# Side chains at a minibinder's interface with a phosphoesterase

The target is a phosphoesterase.

Target sequence: MQIGVIADTHSKMRPEALEALKGSDLILHAGDVGRDEVLEALEAIAPVVAIRGNIDKTGRAANLPDVQDLEFLGHAFYMLHDVKTLDIDPQGRYRVVIAGHSHKPRNEWVGDVLYFNPGGAGPRRFTLPITVGRLEVNEDGVSGEIIELPV

Starting binder sequence: MRYVAEVEVRGRRYRAVIVARPAPGKPDRLHVLFFLRAPGYPPVLAFARRAPADEGEIIRETYRRFREFLRRNRERMPAEMMEVADALERAAQ

The predicted pose of the binder on its target:
Amino acid sequence: MQIGVIADTHSKMRPEALEALKGSDLILHAGDVGRDEVLEALEAIAPVVAIRGNIDKTGRAANLPDVQDLEFLGHAFYMLHDVKTLDIDPQGRYRVVIAGHSHKPRNEWVGDVLYFNPGGAGPRRFTLPITVGRLEVNEDGVSGEIIELPV
Amino acid sequence: MRYVAEVEVRGRRYRAVIVARPAPGKPDRLHVLFFLRAPGYPPVLAFARRAPADEGEIIRETYRRFREFLRRNRERMPAEMMEVADALERAAQ
């Protein structure tokens, strides 16, 4: 099972991001969506599950939940926008914690939990790369990949 | 397998999609993806099950697991989601 992961689009839907996300079984958007056209473009590829970020005050994105609690092939996922606001201990409960906000890619195991941030896919921020993520999920485990876009 | 159903609850339309396919490298296993096209909290779940299975078995198991998901997550789910589950099960009969 392939899960596309994208965050911090800020109303910019890059064609390179859409291309990298093709073939996903579903797409997770970790917030700061911006305009509805972002969600529409992603929905043309795969089912989209999204959360609201700091900037999401109007349109469809304003009505998104602040967090998502998900389960795929026996693995629990917790998605929130800013990992610094995590107020639960994910160890022993979640396999994956997905966040955005920082625009900094993260693909790091801490104990039994994968902390995953796809990075920012929208407008370039300082010298940070423009990235999306991919999660490979099977019955035995989860692995992550950060994909830098050729922009 | 791909199964699509639409139901209406409290004046809103909901579209459920169930996709089932062989698990990679495990010919006696199916991976099943369920998603509900709905505003706000769209339920999505994926599970594995024994193959072979007919379409009716997959749909019934998916909706049973959807109810279990709703019960575990009732604090995070809109109240009408159980009515949606009821309507989906009726439509599948």
């Amino acid at each position: 099972m392939q899960i596309g992961v994208i965050a911090d689009t800020h109303s910019k839907m890059r064609p390179e991001a859409l291309e990298a996300l093709k073939g996903s079984d579903l797409i997770l958007h970790a917030g700061d969506v911006g305009r509805d056209e972002v969600l529409e473009a992603l929905e043309a590829i795969a089912p989209v599950v999204a959360i609201r970020g700091n900037i999401d005050k109007t349109g469809r994105a304003a009505n998104l939940p602040d967090v998502q609690d998900l389960e795929f092939l026996g693995h629990a996922f917790y998605m929130l926008h800013d990992v610094k606001t995590l107020d639960i201990d994910p160890q022993g409960r979640y396999r994956v914690v997905i966040a955005g906000h920082s625009h900094k890619p993260r693909n790091e195991w801490v104990g039994d939990v994968l902390y995953f941030n796809p990075g920012g896919a929208g407008p370039r921020r300082f010298t940070l790369p423009i990235t999306v993520g991919r999660l490979e999920v099977n019955e035995d485990g989860v692995s992550g990949e950060i994909i830098e876009l050729p922009v | 397998m791909r199964y699509v159903a639409e139901v209406e609850v409290r004046g809103r339309r909901y579209r459920a999609v169930i996709v089932a396919r062989p698990a990679p490298g495990k010919p006696d296993r199916l991976h099943v993806l369920f998603f509900l096209r709905a505003p706000g909290y769209p339920p999505v779940l994926a599970f594995a099950r024994r193959a072979p299975a007919d379409e009716g078995e997959i749909i019934r198991e998916t909706y049973r697991r959807f109810r279990e998901f709703l019960r575990r997550n009732r604090e995070r789910m809109p109240a009408e989601m159980m009515e949606v589950a009821d309507a989906l099960e009726r439509a599948a009969q």

Every structure and effect described here comes from a computed model of the complex, and none is measured.

## The binder's strands and the loop between them

Is Y41I harmful or helpful?

Prediction: Harmful, apparently. The binder's loop residue Tyr41 rests against target Pro65, while isoleucine finds no steady partner, perhaps because it lacks the ring's reach. The starting design remains the parent, the best design so far, from which each candidate is made.

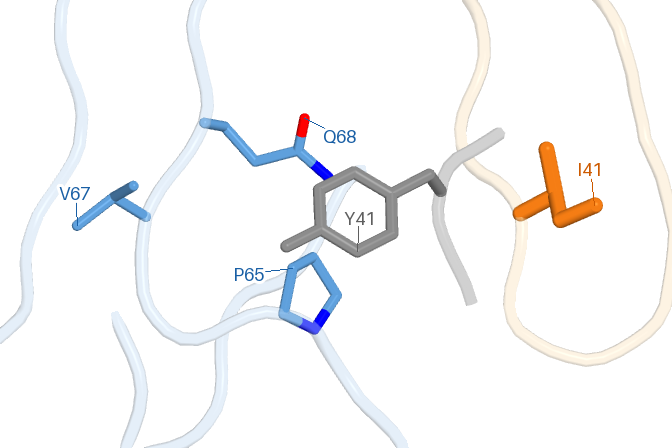
Y41I near target Pro65, Val67 and Gln68, with the old side chain gray, the new one orange and target residues blue. The close-ups each come from a single predicted structure, whose polar contacts are dashed; a bond that most other predictions lack is treated as absent in the text.

Does F47Y help or hurt?

Prediction: Neither. On the binder's fourth strand, both rings only graze target Leu73, so the added hydroxyl seems to have little to do. Phe47 stays.

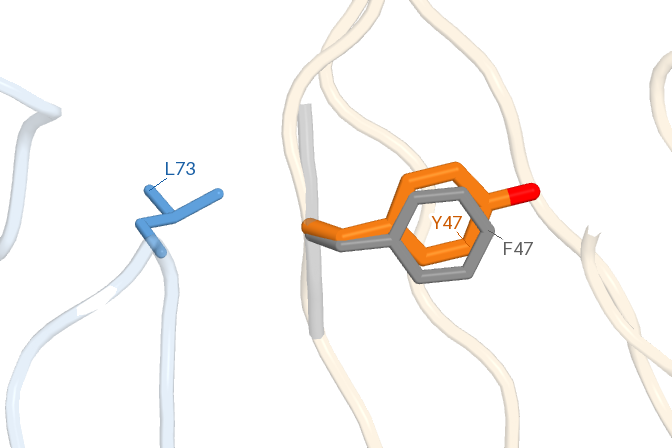
F47Y beside target Leu73.

True or false: the R21Y candidate would outperform the parent in binding the target.

Prediction: False, it would fall far short. Arg21, on the binder's second strand, forms a salt bridge with target Asp25. Tyrosine makes no lasting contact, and binder Val44 also loses target Phe72. The missing charge pair is the likely cause.

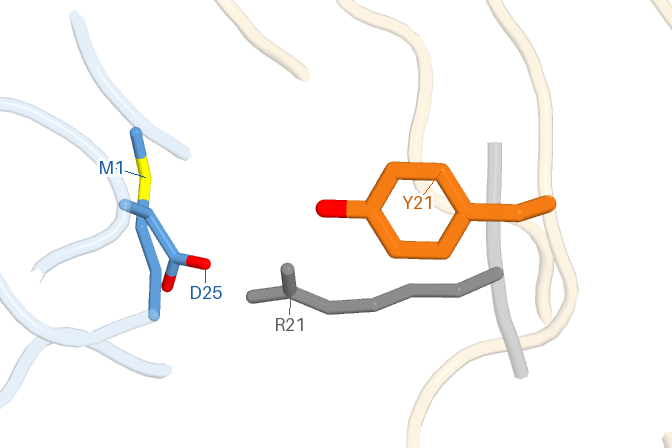
R21Y with target Met1 and Asp25.

Any binding penalty from H31E?

Prediction: None; it's a predicted bonus, and the change is carried forward. On the binder's third strand, His31 touches target Leu73 and hydrogen-bonds to target Glu139. Glutamate keeps the Leu73 contact and bonds to the backbone of target Met1 instead, while binder Val44 gains target Leu26. A carboxylate is a good hydrogen-bond acceptor, which may suit this spot.

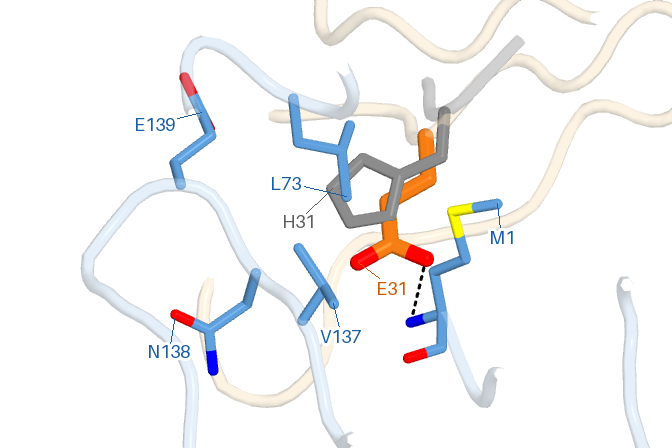
H31E among target Met1, Leu73 and Glu139.

Is E31N harmful or helpful?

Prediction: Very harmful, apparently. Asparagine trades the contacts with target Met1 and Leu73 for a hydrogen bond to target Asp25, and the binder shifts position. Binder Arg72 and Arg76 gain salt bridges, but binder Arg29 loses its bridge to target Glu139. The cost may reflect this whole rearrangement.

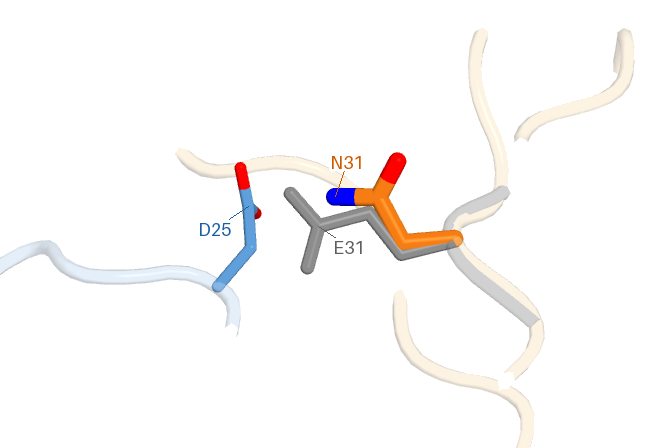
E31N near target Asp25, with the old binder laid onto the new pose.

Does P43F help or hurt?

Prediction: It helps, and Phe43 joins the parent. Neither residue has a steady target contact from this site on the binder's fourth strand. Elsewhere, binder Ala46 gains a backbone hydrogen bond with target Glu71, and binder Arg72 and Arg76 form salt bridges with target Glu71 and Asp69, respectively. Proline fits strands poorly, so replacing it may help this one line up.

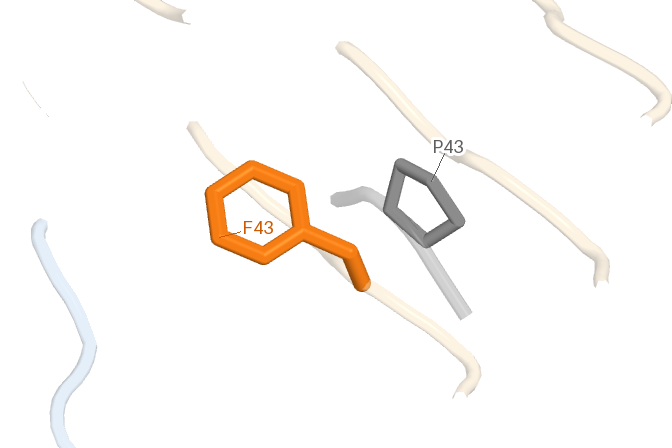
P43F, with no target residue close enough to be drawn.

True or false: the R21K candidate would outperform the parent.

Prediction: True, it would, and the change is kept. Lysine preserves the salt bridge to target Asp25, supporting the idea that positive charge matters here. Binder Tyr41 and Pro42 gain contacts while binder Leu33 and Ala46 lose some, so the contacts do not clearly explain lysine's advantage.

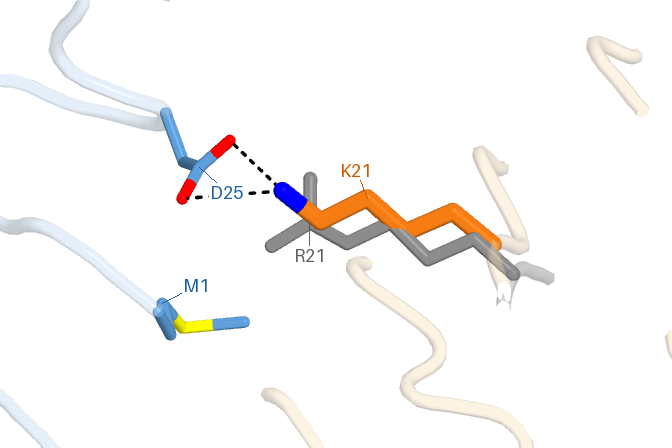
R21K with target Met1 and Asp25.

Any binding penalty from F35M?

Prediction: Yes, a penalty is expected. Phe35, on the binder's third strand, lies across target Pro47 and Val49, whereas methionine holds only Pro47. A broad, rigid ring probably covers this nonpolar patch better than a flexible chain.

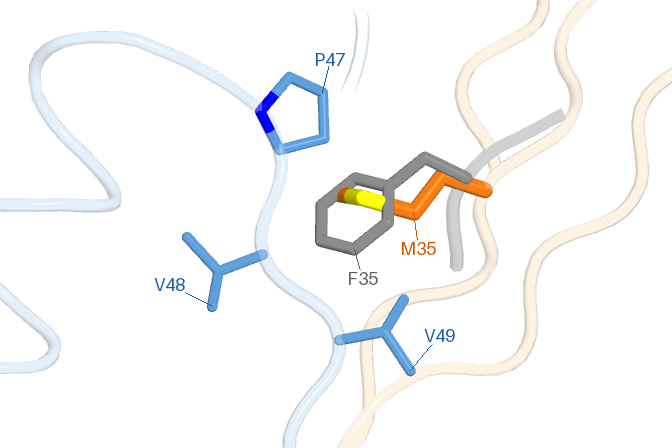
F35M against target Pro47, Val48 and Val49.

Is E31M harmful or helpful?

Prediction: Harmful, apparently, so the binder retains Glu31. In this parent, glutamate simply leans on target Leu73, without the Met1 hydrogen bond. Methionine touches both target residues yet fares worse, a result these contacts leave unexplained.

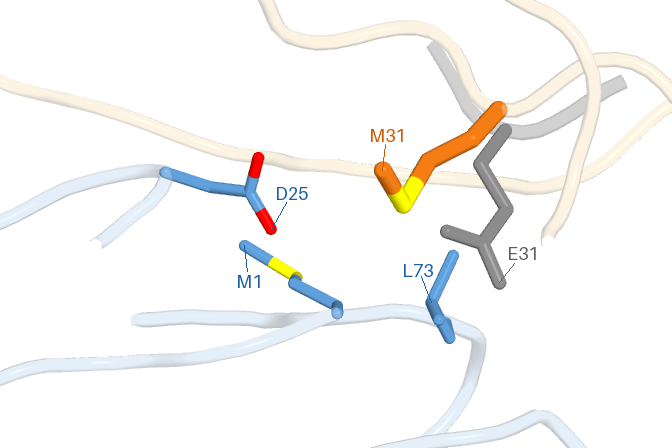
E31M among target Met1, Asp25 and Leu73.

## The binder's helix and fourth strand

Does F69L help or hurt?

Prediction: It hurts. Phe69, on the binder's helix, lies against target Asp69, and leucine loses that contact. Binder Arg37 also loses a salt bridge to target Glu43, and the loop at binder Tyr41 and Pro42 gives up some packing. Leucine may be the wrong shape to replace a flat ring.

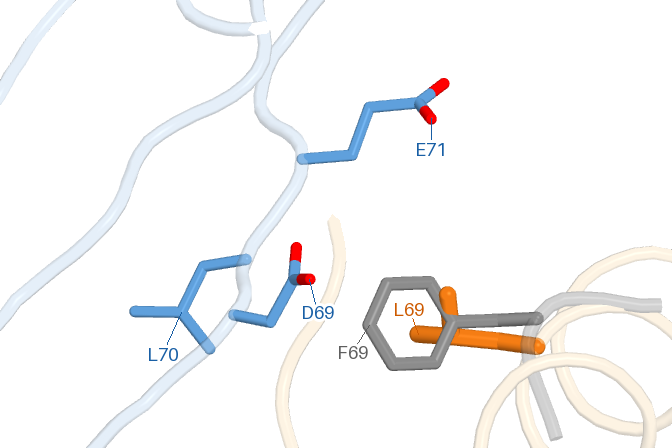
F69L near target Asp69, Leu70 and Glu71.

True or false: the R76T candidate would bind the target better than the parent does.

Prediction: False, it is expected to underperform. From the binder's helix, Arg76 reaches target Val67 and forms a salt bridge with target Asp69. Short, neutral threonine does neither. Those interactions seem to be worth more than relief from the nearby positive charge of target Arg93.

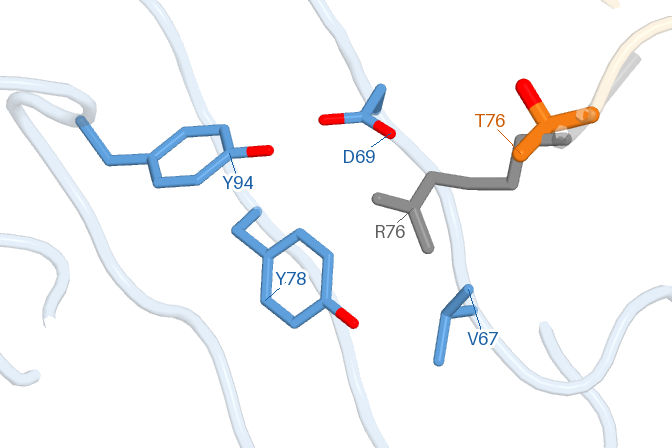
R76T with target Val67, Asp69, Tyr78 and Tyr94.

Any binding penalty from V44A?

Prediction: None; the model gives a bonus, and this candidate becomes the parent. On the binder's fourth strand, Val44 meets target Leu26, Val49 and Phe72. Alanine gives up Val49, but binder Glu31 regains its bond to target Met1, binder Leu33 meets target Asp25, and binder Phe43 reaches target Leu70. A smaller side chain may let the surrounding sheet settle more snugly.

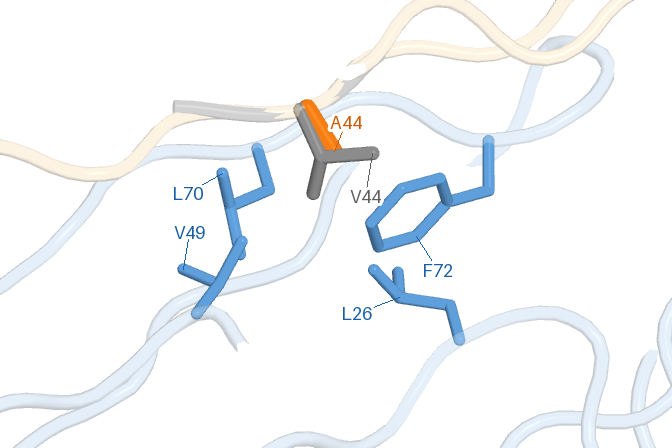
V44A facing target Leu26, Val49, Leu70 and Phe72.

Is F69Y harmful or helpful?

Prediction: Neither, apparently. Binder Phe69 now touches target Asp69 and Leu70, and tyrosine exchanges that packing for a hydrogen bond to the Asp69 backbone. The trade looks about even, and the parent is unchanged.

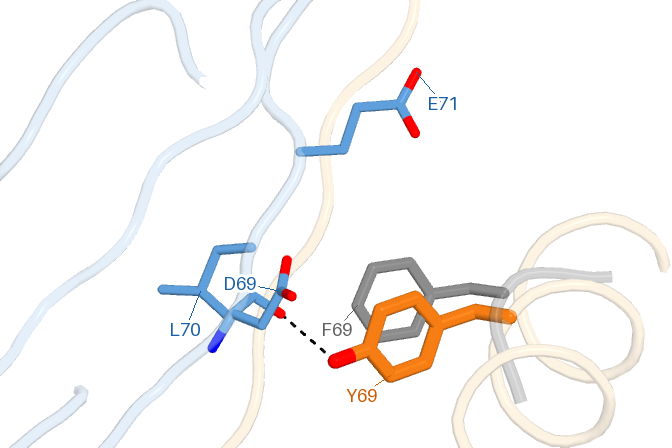
F69Y near target Asp69, Leu70 and Glu71.

Does A44N help or hurt?

Prediction: It hurts badly. Binder Ala44 sits against target Leu26 and Phe72, while asparagine meets target Val49 and Phe72. Binder Leu33, Tyr41 and Pro42 each lose a partner, and binder Glu31 ends up near the like charge of target Asp25. A larger, polar amide probably fits poorly among nonpolar side chains that cannot hydrogen-bond to it.

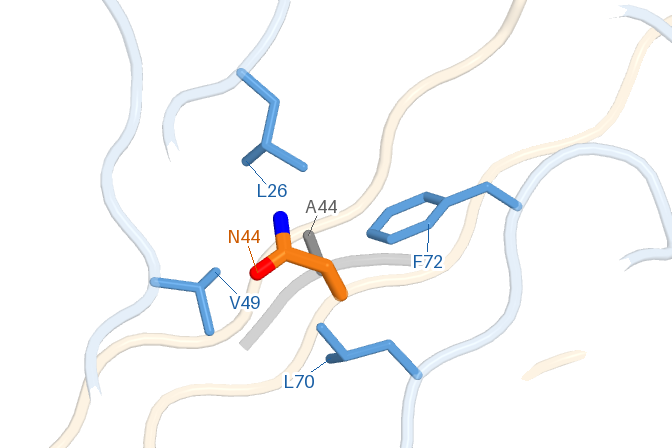
A44N facing target Leu26, Val49, Leu70 and Phe72.

True or false: the L45A candidate would outperform the parent.

Prediction: False, the two would roughly tie, and Leu45 stays. Either residue on the binder's fourth strand only brushes target Glu71 and Phe72, suggesting that this side chain contributes little. Binder Phe69 loses target Leu70 at no evident cost.

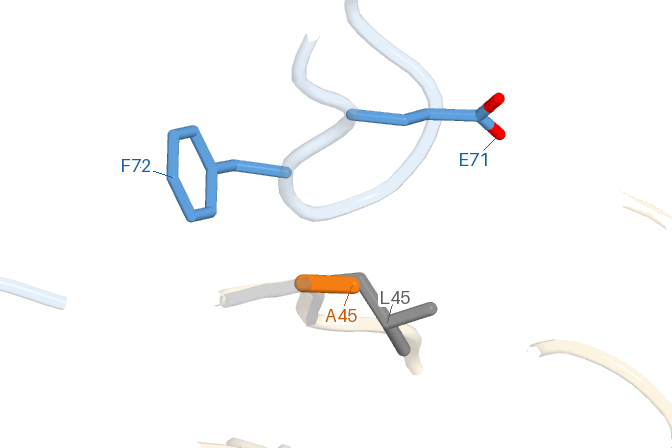
L45A beside target Glu71 and Phe72.

Any binding penalty from N73H?

Prediction: None is expected, and no bonus either. Asn73, on the binder's helix, hardly reaches target Asp69. Histidine makes fuller contact, but that brings no clear benefit, and the change is not kept.

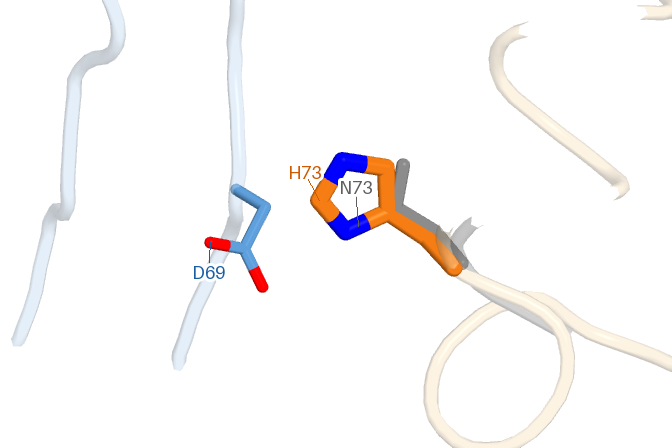
N73H beside target Asp69.

Is F69H harmful or helpful?

Prediction: Neither, apparently, so the binder keeps Phe69. Like tyrosine, histidine replaces packing against target Asp69 and Leu70 with a hydrogen bond to the Asp69 backbone. Since both match phenylalanine and leucine does not, an aromatic ring seems to be what counts.

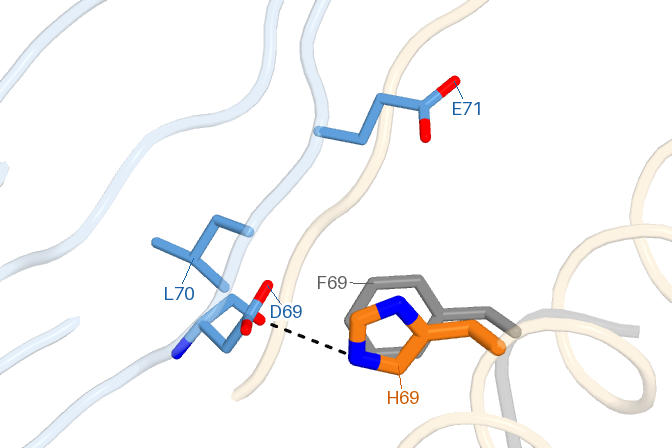
F69H near target Asp69, Leu70 and Glu71.

Does F43A help or hurt?

Prediction: It hurts. Binder Phe43 rests on target Leu70, whereas alanine only skims target Val49. Binder Pro42 also loses target Val49 and Leu64, and binder Glu31 loses its bond to target Met1. This suggests that phenylalanine offers more than just the absence of proline.

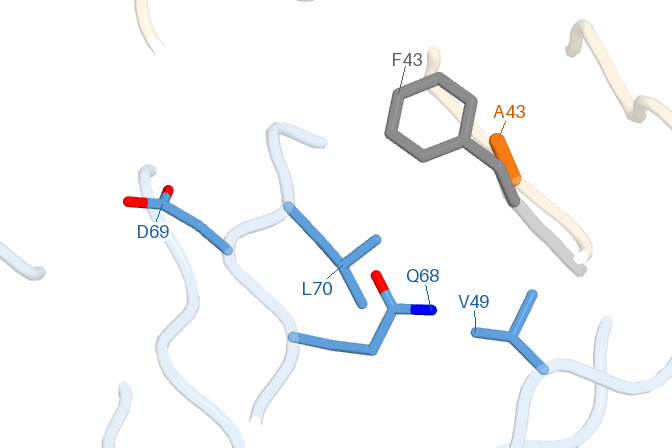
F43A with target Val49, Gln68, Asp69 and Leu70.

## The whole interface

The best design overall carries R21K/H31E/P43F/V44A. It is predicted to bind far better than the starting design, and its interface is modelled with confidence.

Final binder sequence: MRYVAEVEVRGRRYRAVIVAKPAPGKPDRLEVLFFLRAPGYPFALAFARRAPADEGEIIRETYRRFREFLRRNRERMPAEMMEVADALERAAQ

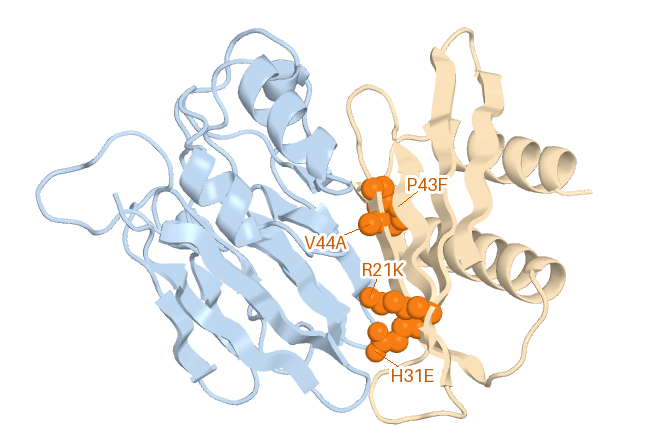
The final complex, with the target pale blue, the binder pale orange and the side chains that differ from the start as orange spheres.

The predictions favor a binder whose fourth strand pairs with the target backbone, through hydrogen bonds from binder Ala46 to target Glu71 and Leu73. Nearby, binder position 44 does best with a small nonpolar side chain against target Leu26 and Phe72. Aromatic rings are favored around this center: binder Phe35 on target Pro47 to Val49, Tyr41 on target Pro65 and Gln68, Phe43 on target Leu70, and phenylalanine, tyrosine or histidine at binder position 69.

Among the binder's charged positions, the predictions favor lysine at 21 for target Asp25, glutamate at 31 near target Met1, and arginine at 76 for target Asp69. Binder Lys26, Arg29 and Arg72 also pair with acidic target residues, though no candidate tests them. The changes tried at binder positions 45, 47 and 73 make little difference.

The predictions argue against removing the positive charge at binder position 21 or 76, replacing the interface rings with nonaromatic side chains, putting methionine at 31, and especially placing asparagine at 31 or 44.